Target, a YbeD family protein from Aliamphritea (possibly a single domain of it): MSEQEAPKIEFPCADYPVKILGRSAPDYKEFVLDVVRKYDPALDVSKVVEQPSKKGNFTAIRIKMTAASAEALEAMHKEFMASGRVQMVM

Starting design, an 81-residue minibinder: SILSFKEAIKFLAKAIRKGENAVAYFEYDGKEYQVIFFPSGKKPTLMIKDIDDDEKDHEKEIKILKKIERKIYKELKKLLQ

The target site comprised a helix running through Ala70, Glu74 and His77, a sheet bearing Lys19, Leu21, Phe58, Arg62 and Gln87 to Met90, and an N-terminal loop around Ile9. The binder met the helix mainly with its strands and the sheet mainly with its second helix. All structures and binding effects described here were computed, and none is an experimental finding.

## Candidate 1

The substitution set Ile36Val and His58Tyr was predicted to outperform the starting design. On the binder's second helix, Tyr58 retained histidine's contacts with target Leu21, Ser53, Phe58 and Thr59, added Pro52 and Ala60, and hydrogen-bonded to Gln51. Val36 only grazed target Ile9, so the larger ring was the likelier source of the gain. This design became the current lead.

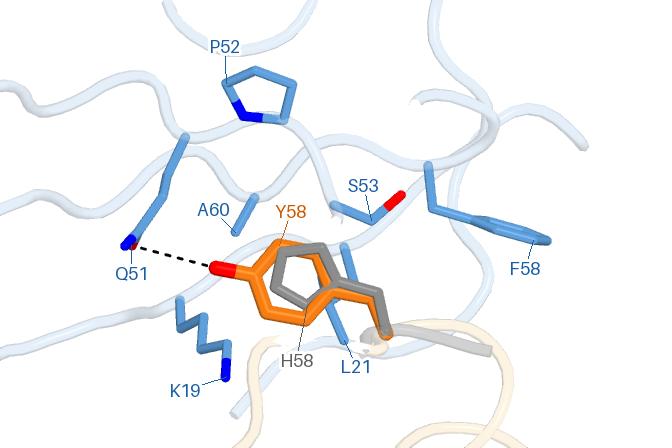
His58Tyr near target Leu21, Gln51 and Phe58, with the old side chain gray, the new one orange and target residues blue. Only one of the repeated predictions is pictured each time, with dashes for its possible hydrogen bonds; only those that persist from model to model count as bonds in the text.

## Candidate 2

The Asn21Met and Glu61Leu mutant looked like an improvement in the model. Loop residue Met21 reached beyond target Ala70 to Ile9 and Phe11, a nonpolar patch suited to its flexible, hydrophobic chain. Leu61 gave up a salt bridge to target Lys19 but stayed against Met90. Both mutations were carried forward.

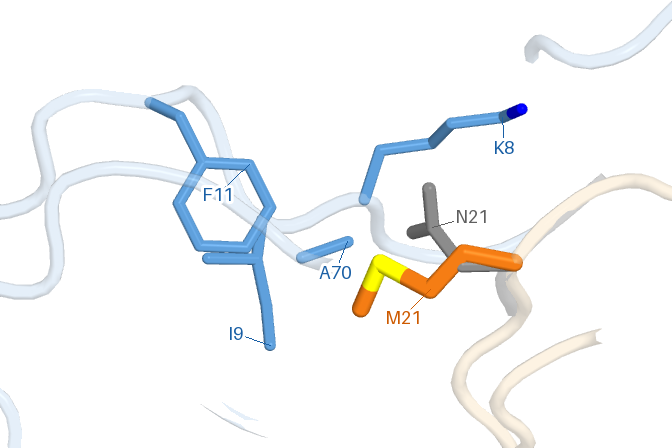
Asn21Met beside target Ile9, Phe11 and Ala70.

## Candidate 3

With Leu46Ala and Met47Arg, the binder showed a predicted regression from the current lead. On the third strand, Arg47 kept methionine's contacts with target His77 and Val89 and added a hydrogen bond to Tyr16. Burying a charge there may have cost more than the bond returned, although Ala46 could also have weakened the binder's own packing.

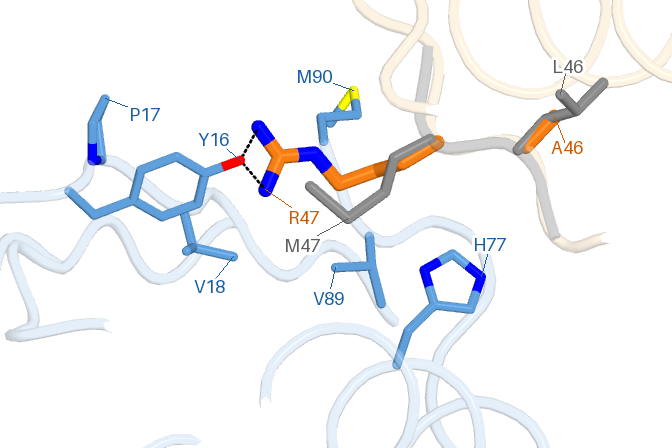
Met47Arg and Leu46Ala with target Tyr16, His77, Val89 and Met90.

## Candidate 4

Following Phe38Leu, Thr45Ile and Met47Arg, the binder was predicted to bind much more weakly. Leu38 lost contact with target Ala70, and Ile45 could not replace threonine's hydrogen bond to target Glu74. Arg47 again bonded to target Tyr16, leaving the two other strand mutations as plausible causes of the steeper decline.

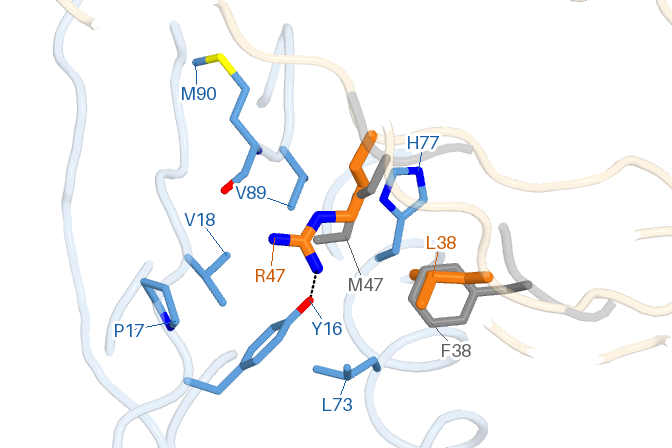
Met47Arg and Phe38Leu with target Tyr16, Leu73, His77 and Val89.

## Candidate 5

Owing to Phe11Leu, Asp53Lys and Lys66Ser, the modelled complex weakened sharply. Loop residue Asp53 had formed salt bridges with target Lys19 and Arg62, and lysine replaced these with a like charge. Leu11 scarcely reached target Ala6, while Ser66 lost the hydrogen bond to target Gln87 and most contact with Met88.

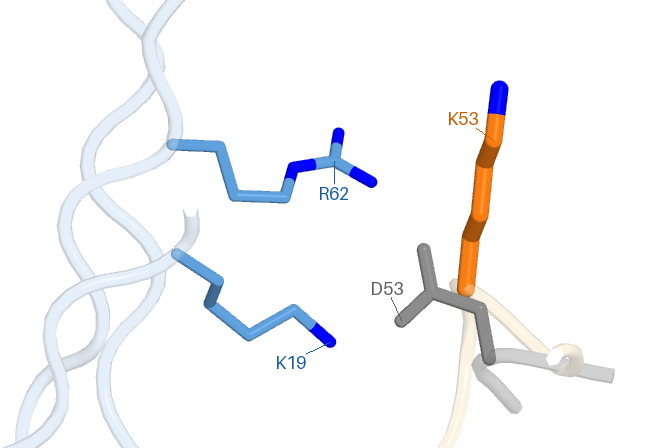
Asp53Lys near target Lys19 and Arg62.

## Candidate 6

The Glu20Lys and Tyr58Arg variant was expected to bind far worse. Arg58 preserved much of tyrosine's footprint but put a positive charge near target Arg62, which probably repelled it. Binder position 20, in a loop, had no stable contact with either side chain.

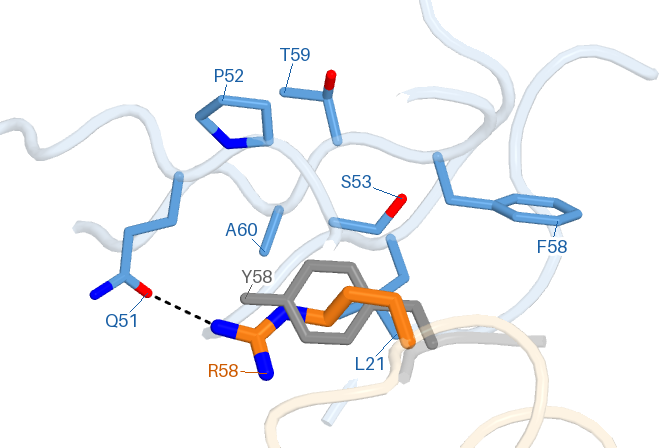
Tyr58Arg among target Leu21, Gln51, Phe58 and Ala60.

## Candidate 7

The substitution set Phe38Leu, Ser40Gln and Lys56Arg was predicted to roughly match the current lead. Leu38 this time covered target Ala70, Leu73 and Glu74, as phenylalanine had. Gln40 traded serine's hydrogen bonds to target Glu74 and Lys78 for packing and a backbone bond to Glu74, and Arg56 added a bond to the backbone of target Pro52. The lead was retained.

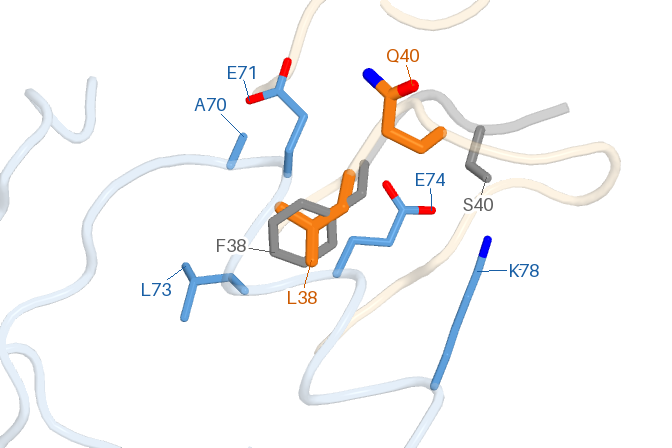
Phe38Leu and Ser40Gln along target Ala70, Glu71, Leu73 and Glu74.

## Candidate 8

The Phe11Ile and Asp53Arg mutant looked like a large step backward in the model. On the first helix, Ile11 lost the ring's contact with target Ala6. Arg53 abandoned both salt bridges, and a new one from binder Asp54 to target Arg62 evidently did not compensate. As in candidate 5, the effects of positions 11 and 53 could not be separated.

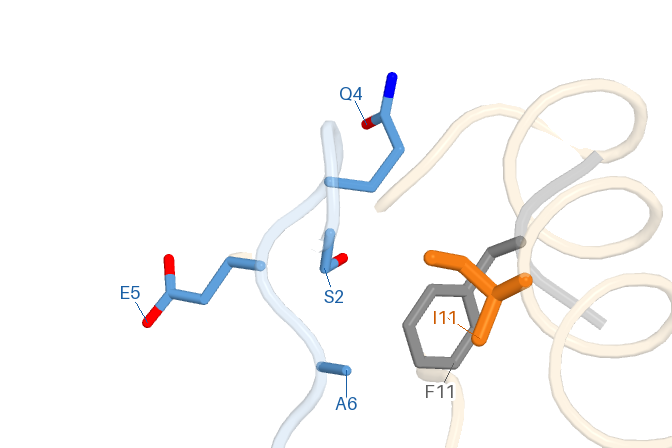
Phe11Ile near target Gln4, Glu5 and Ala6.

## Candidate 9

With Pro39Ala and Leu46Thr, the binder showed essentially no predicted change from the current lead. Both original residues had only brushed the target helix. Ala39 made no lasting contact, and Thr46 bonded to target His77 through its backbone, which requires no particular side chain. Neither mutation was kept.

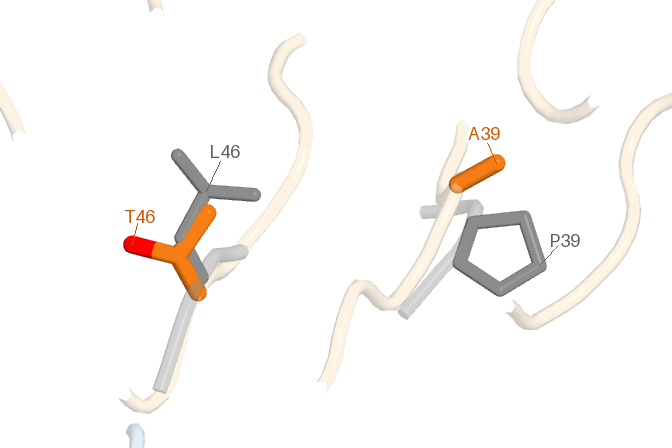
Leu46Thr and Pro39Ala, with no target residue close enough to be drawn.

## Candidate 10

Following Ile62Gln and Lys66Glu, predicted binding was much weaker. On the second helix, Ile62 had rested against target Leu21, Phe58 and Gln87, whereas polar Gln62 kept only Leu21. Glu66 lost lysine's hydrogen bond to target Gln87. Binder Thr45 also lost its bond to target Glu74, suggesting a wider shift in the interface.

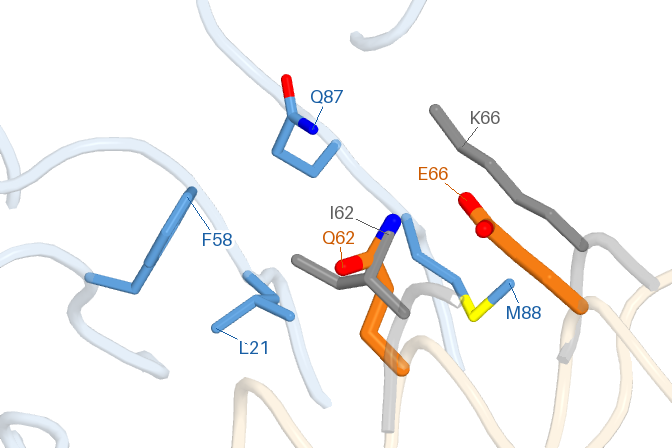
Ile62Gln and Lys66Glu against target Leu21, Phe58, Gln87 and Met88.

## Candidate 11

Owing to Phe11Leu, Glu20Tyr and Leu61Ile, the computed complex weakened. Leu11 again made only glancing contact with the target's N-terminal loop, and Tyr20 found no partner. Ile61 lost target Met90 and merely grazed Leu21, perhaps because its branching close to the backbone suited this helical position less well.

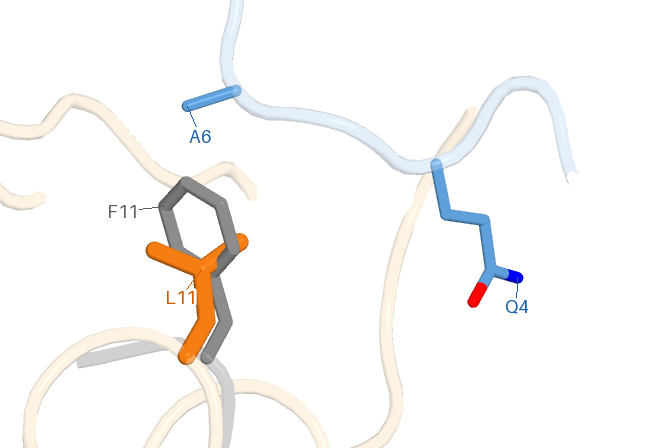
Phe11Leu beside target Gln4 and Ala6.

## Candidate 12

The Phe38Lys and Tyr58Gln variant was predicted to bind far worse. It removed one ring from the target helix at Ala70 and Leu73 and another from the sheet at Leu21 and Phe58. Polar replacements probably suited those surfaces poorly, but the complex could not be modelled reliably enough to assign new contacts.

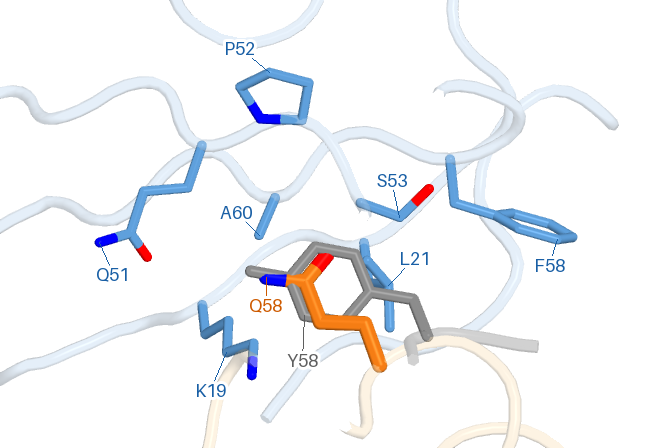
Tyr58Gln, uncertainly placed, near target Leu21, Gln51 and Phe58.

## Candidate 13

The substitution set Phe11Tyr, Gly41Lys and Lys49Ala was predicted to outperform the current lead. Tyr11 kept a ring on target Ala6, Ala49 still touched target Met90, and Lys41 had no persistent partner. The backbone of binder Leu46 gained a bond to target His77, while binder Ser40 lost one to target Glu74. These contacts did not clearly explain the gain. All three mutations entered the new lead.

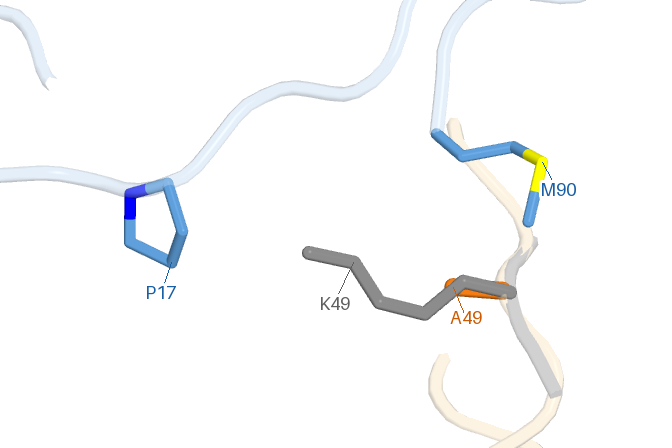
Lys49Ala near target Pro17 and Met90.

## Candidate 14

The Ser1Phe, Val23Gln and Tyr58His mutant looked like a major step backward in the model. Phe1 remained peripheral, and His58 kept similar neighbours while bonding to the backbone of target Gln51. On the first strand, Gln23 swapped packing against target Pro7 for a hydrogen bond to its backbone. Binder Tyr11 and Tyr25 also lost their hold on that loop, so the histidine was not necessarily the main cause.

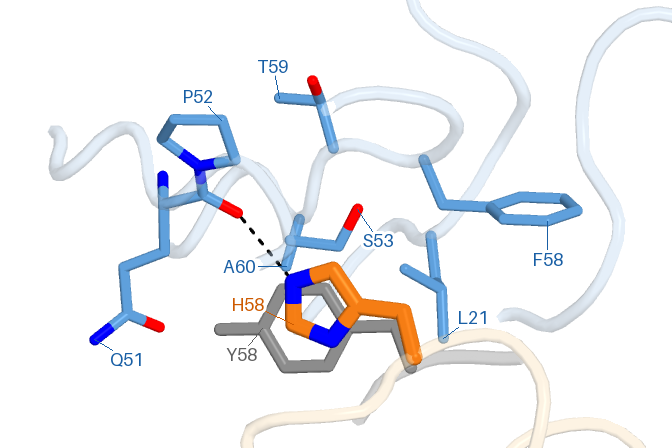
Tyr58His among target Leu21, Gln51, Ser53 and Phe58.

## Candidate 15

With Tyr28Phe and Thr45Val, the binder showed a large predicted regression. Position 28 had no steady contact with the target. Val45, nearly identical to threonine in shape, still lay against target Glu74 and His77 but lacked the hydroxyl that had bonded to Glu74. The backbone bond from binder Leu46 to target His77 also disappeared.

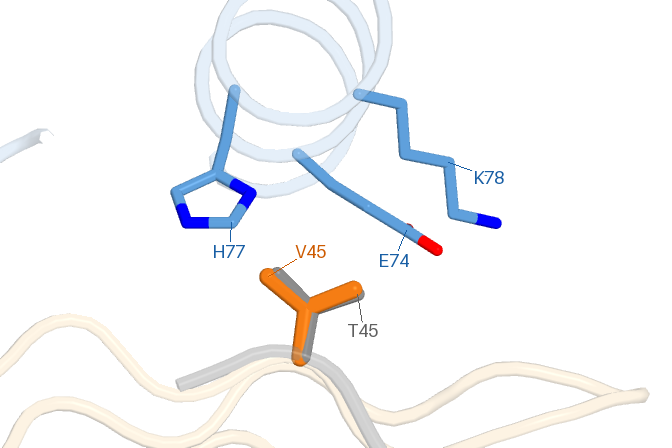
Thr45Val beside target Glu74, His77 and Lys78.

## Candidate 16

Following Lys14Arg, Ala15Met and Thr45Val, the binder was predicted to bind much more weakly. The two first-helix mutations made almost no target contact, and Val45 reproduced the losses of candidate 15, even though binder Ser40 again bonded to target Glu74. The same result with different accompanying mutations strongly implicated the missing hydroxyl.

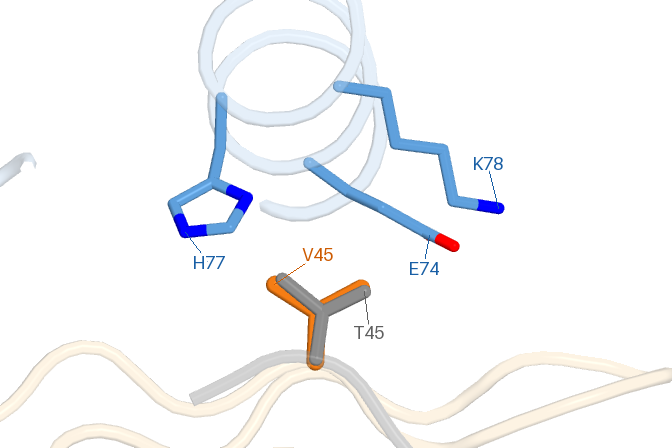
Thr45Val facing target Glu74, His77 and Lys78.

## Candidate 17

Owing to Thr45Trp and Leu65Met, the modelled complex weakened greatly. Met65 preserved leucine's contacts with target Met88 and Met90. Trp45 reached target Leu73 but made no hydrogen bond to Glu74, and its bulk may explain why binder Phe38, Leu46 and Met47 each lost a contact with the target helix.

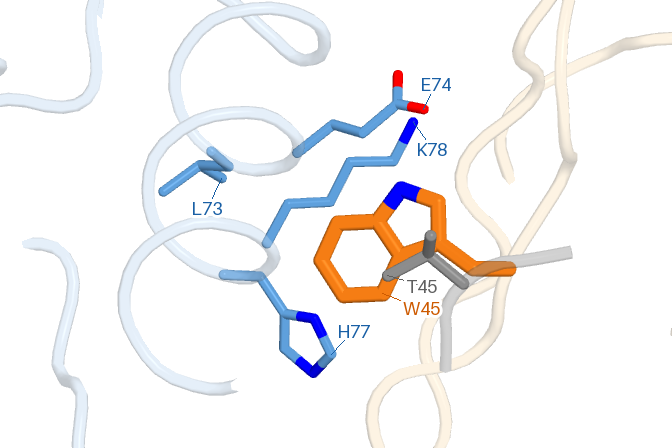
Thr45Trp against target Leu73, Glu74, His77 and Lys78.

## Candidate 18

The Glu20Lys and Lys56Glu variant was expected to bind about as well as the current lead, which was retained. Binder position 56 met target Lys54 backbone to backbone, and that hydrogen bond survived the charge reversal. Lys20 again had no stable partner.

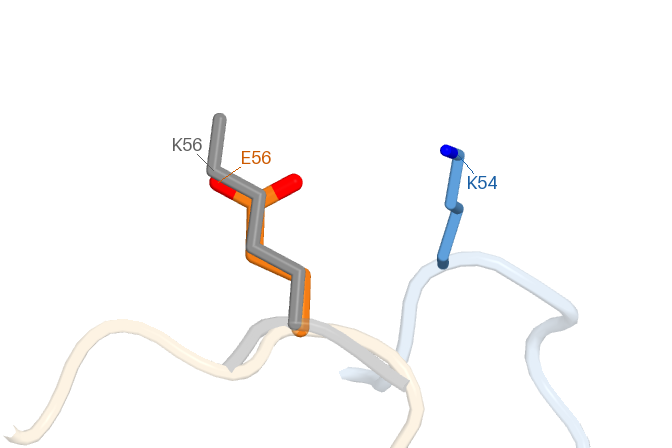
Lys56Glu next to target Lys54.

## Candidate 19

The substitution set Glu20Lys and Leu79Glu was predicted to roughly match the current lead and was not adopted. Neither position engaged the target consistently, before or after mutation. This second neutral result with Lys20 pointed to Tyr58Arg as the cause of the loss in candidate 6.

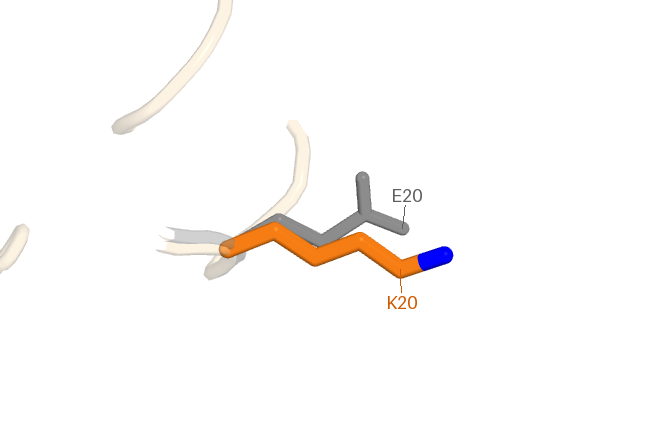
Glu20Lys, with no target residue near enough to be drawn.

## Final design and interface requirements

Candidate 13 was the best design overall, with a confidently modelled interface and much better predicted binding than the starting design. It carried Phe11Tyr, Asn21Met, Ile36Val, Gly41Lys, Lys49Ala, His58Tyr and Glu61Leu.

Final sequence: SILSFKEAIKYLAKAIRKGEMAVAYFEYDGKEYQVVFFPSKKKPTLMIADIDDDEKDYEKLIKILKKIERKIYKELKKLLQ

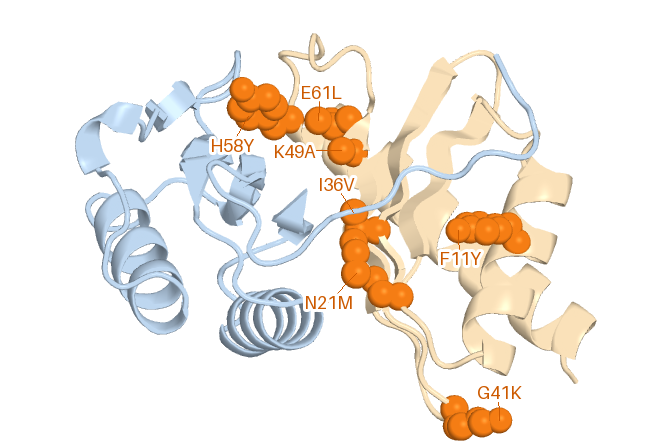
The final complex, with the target pale blue, the binder pale orange and side chains that differ from the start shown as orange spheres.

Although mutations were always tested in combination, the predictions favored a consistent set of features. Against the target sheet, they favored binder Tyr58 and Ile62 over target Leu21 and Phe58, leucines at binder positions 61 and 65 near target Met90, and binder Lys66 beside target Gln87. Against the target helix, they favored a small hydroxyl-bearing residue, binder Thr45, for target Glu74, flanked by hydrophobic Met47 and Phe38; leucine at 38 was tolerated in one setting. The target's N-terminal loop was best served by an aromatic ring at binder position 11 and nonpolar Met21 and Val23. Target Lys19 and Arg62 appeared to call for an acid, supplied by binder Asp53.

The predictions disfavored positive charge at binder positions 47, 53 and 58, nonpolar or bulky replacements for Thr45, aliphatic residues at 11, and polar residues at 23 and 62. Charge changes were tolerated at positions 20, 56 and 79, where the side chains made little or no contact with the target.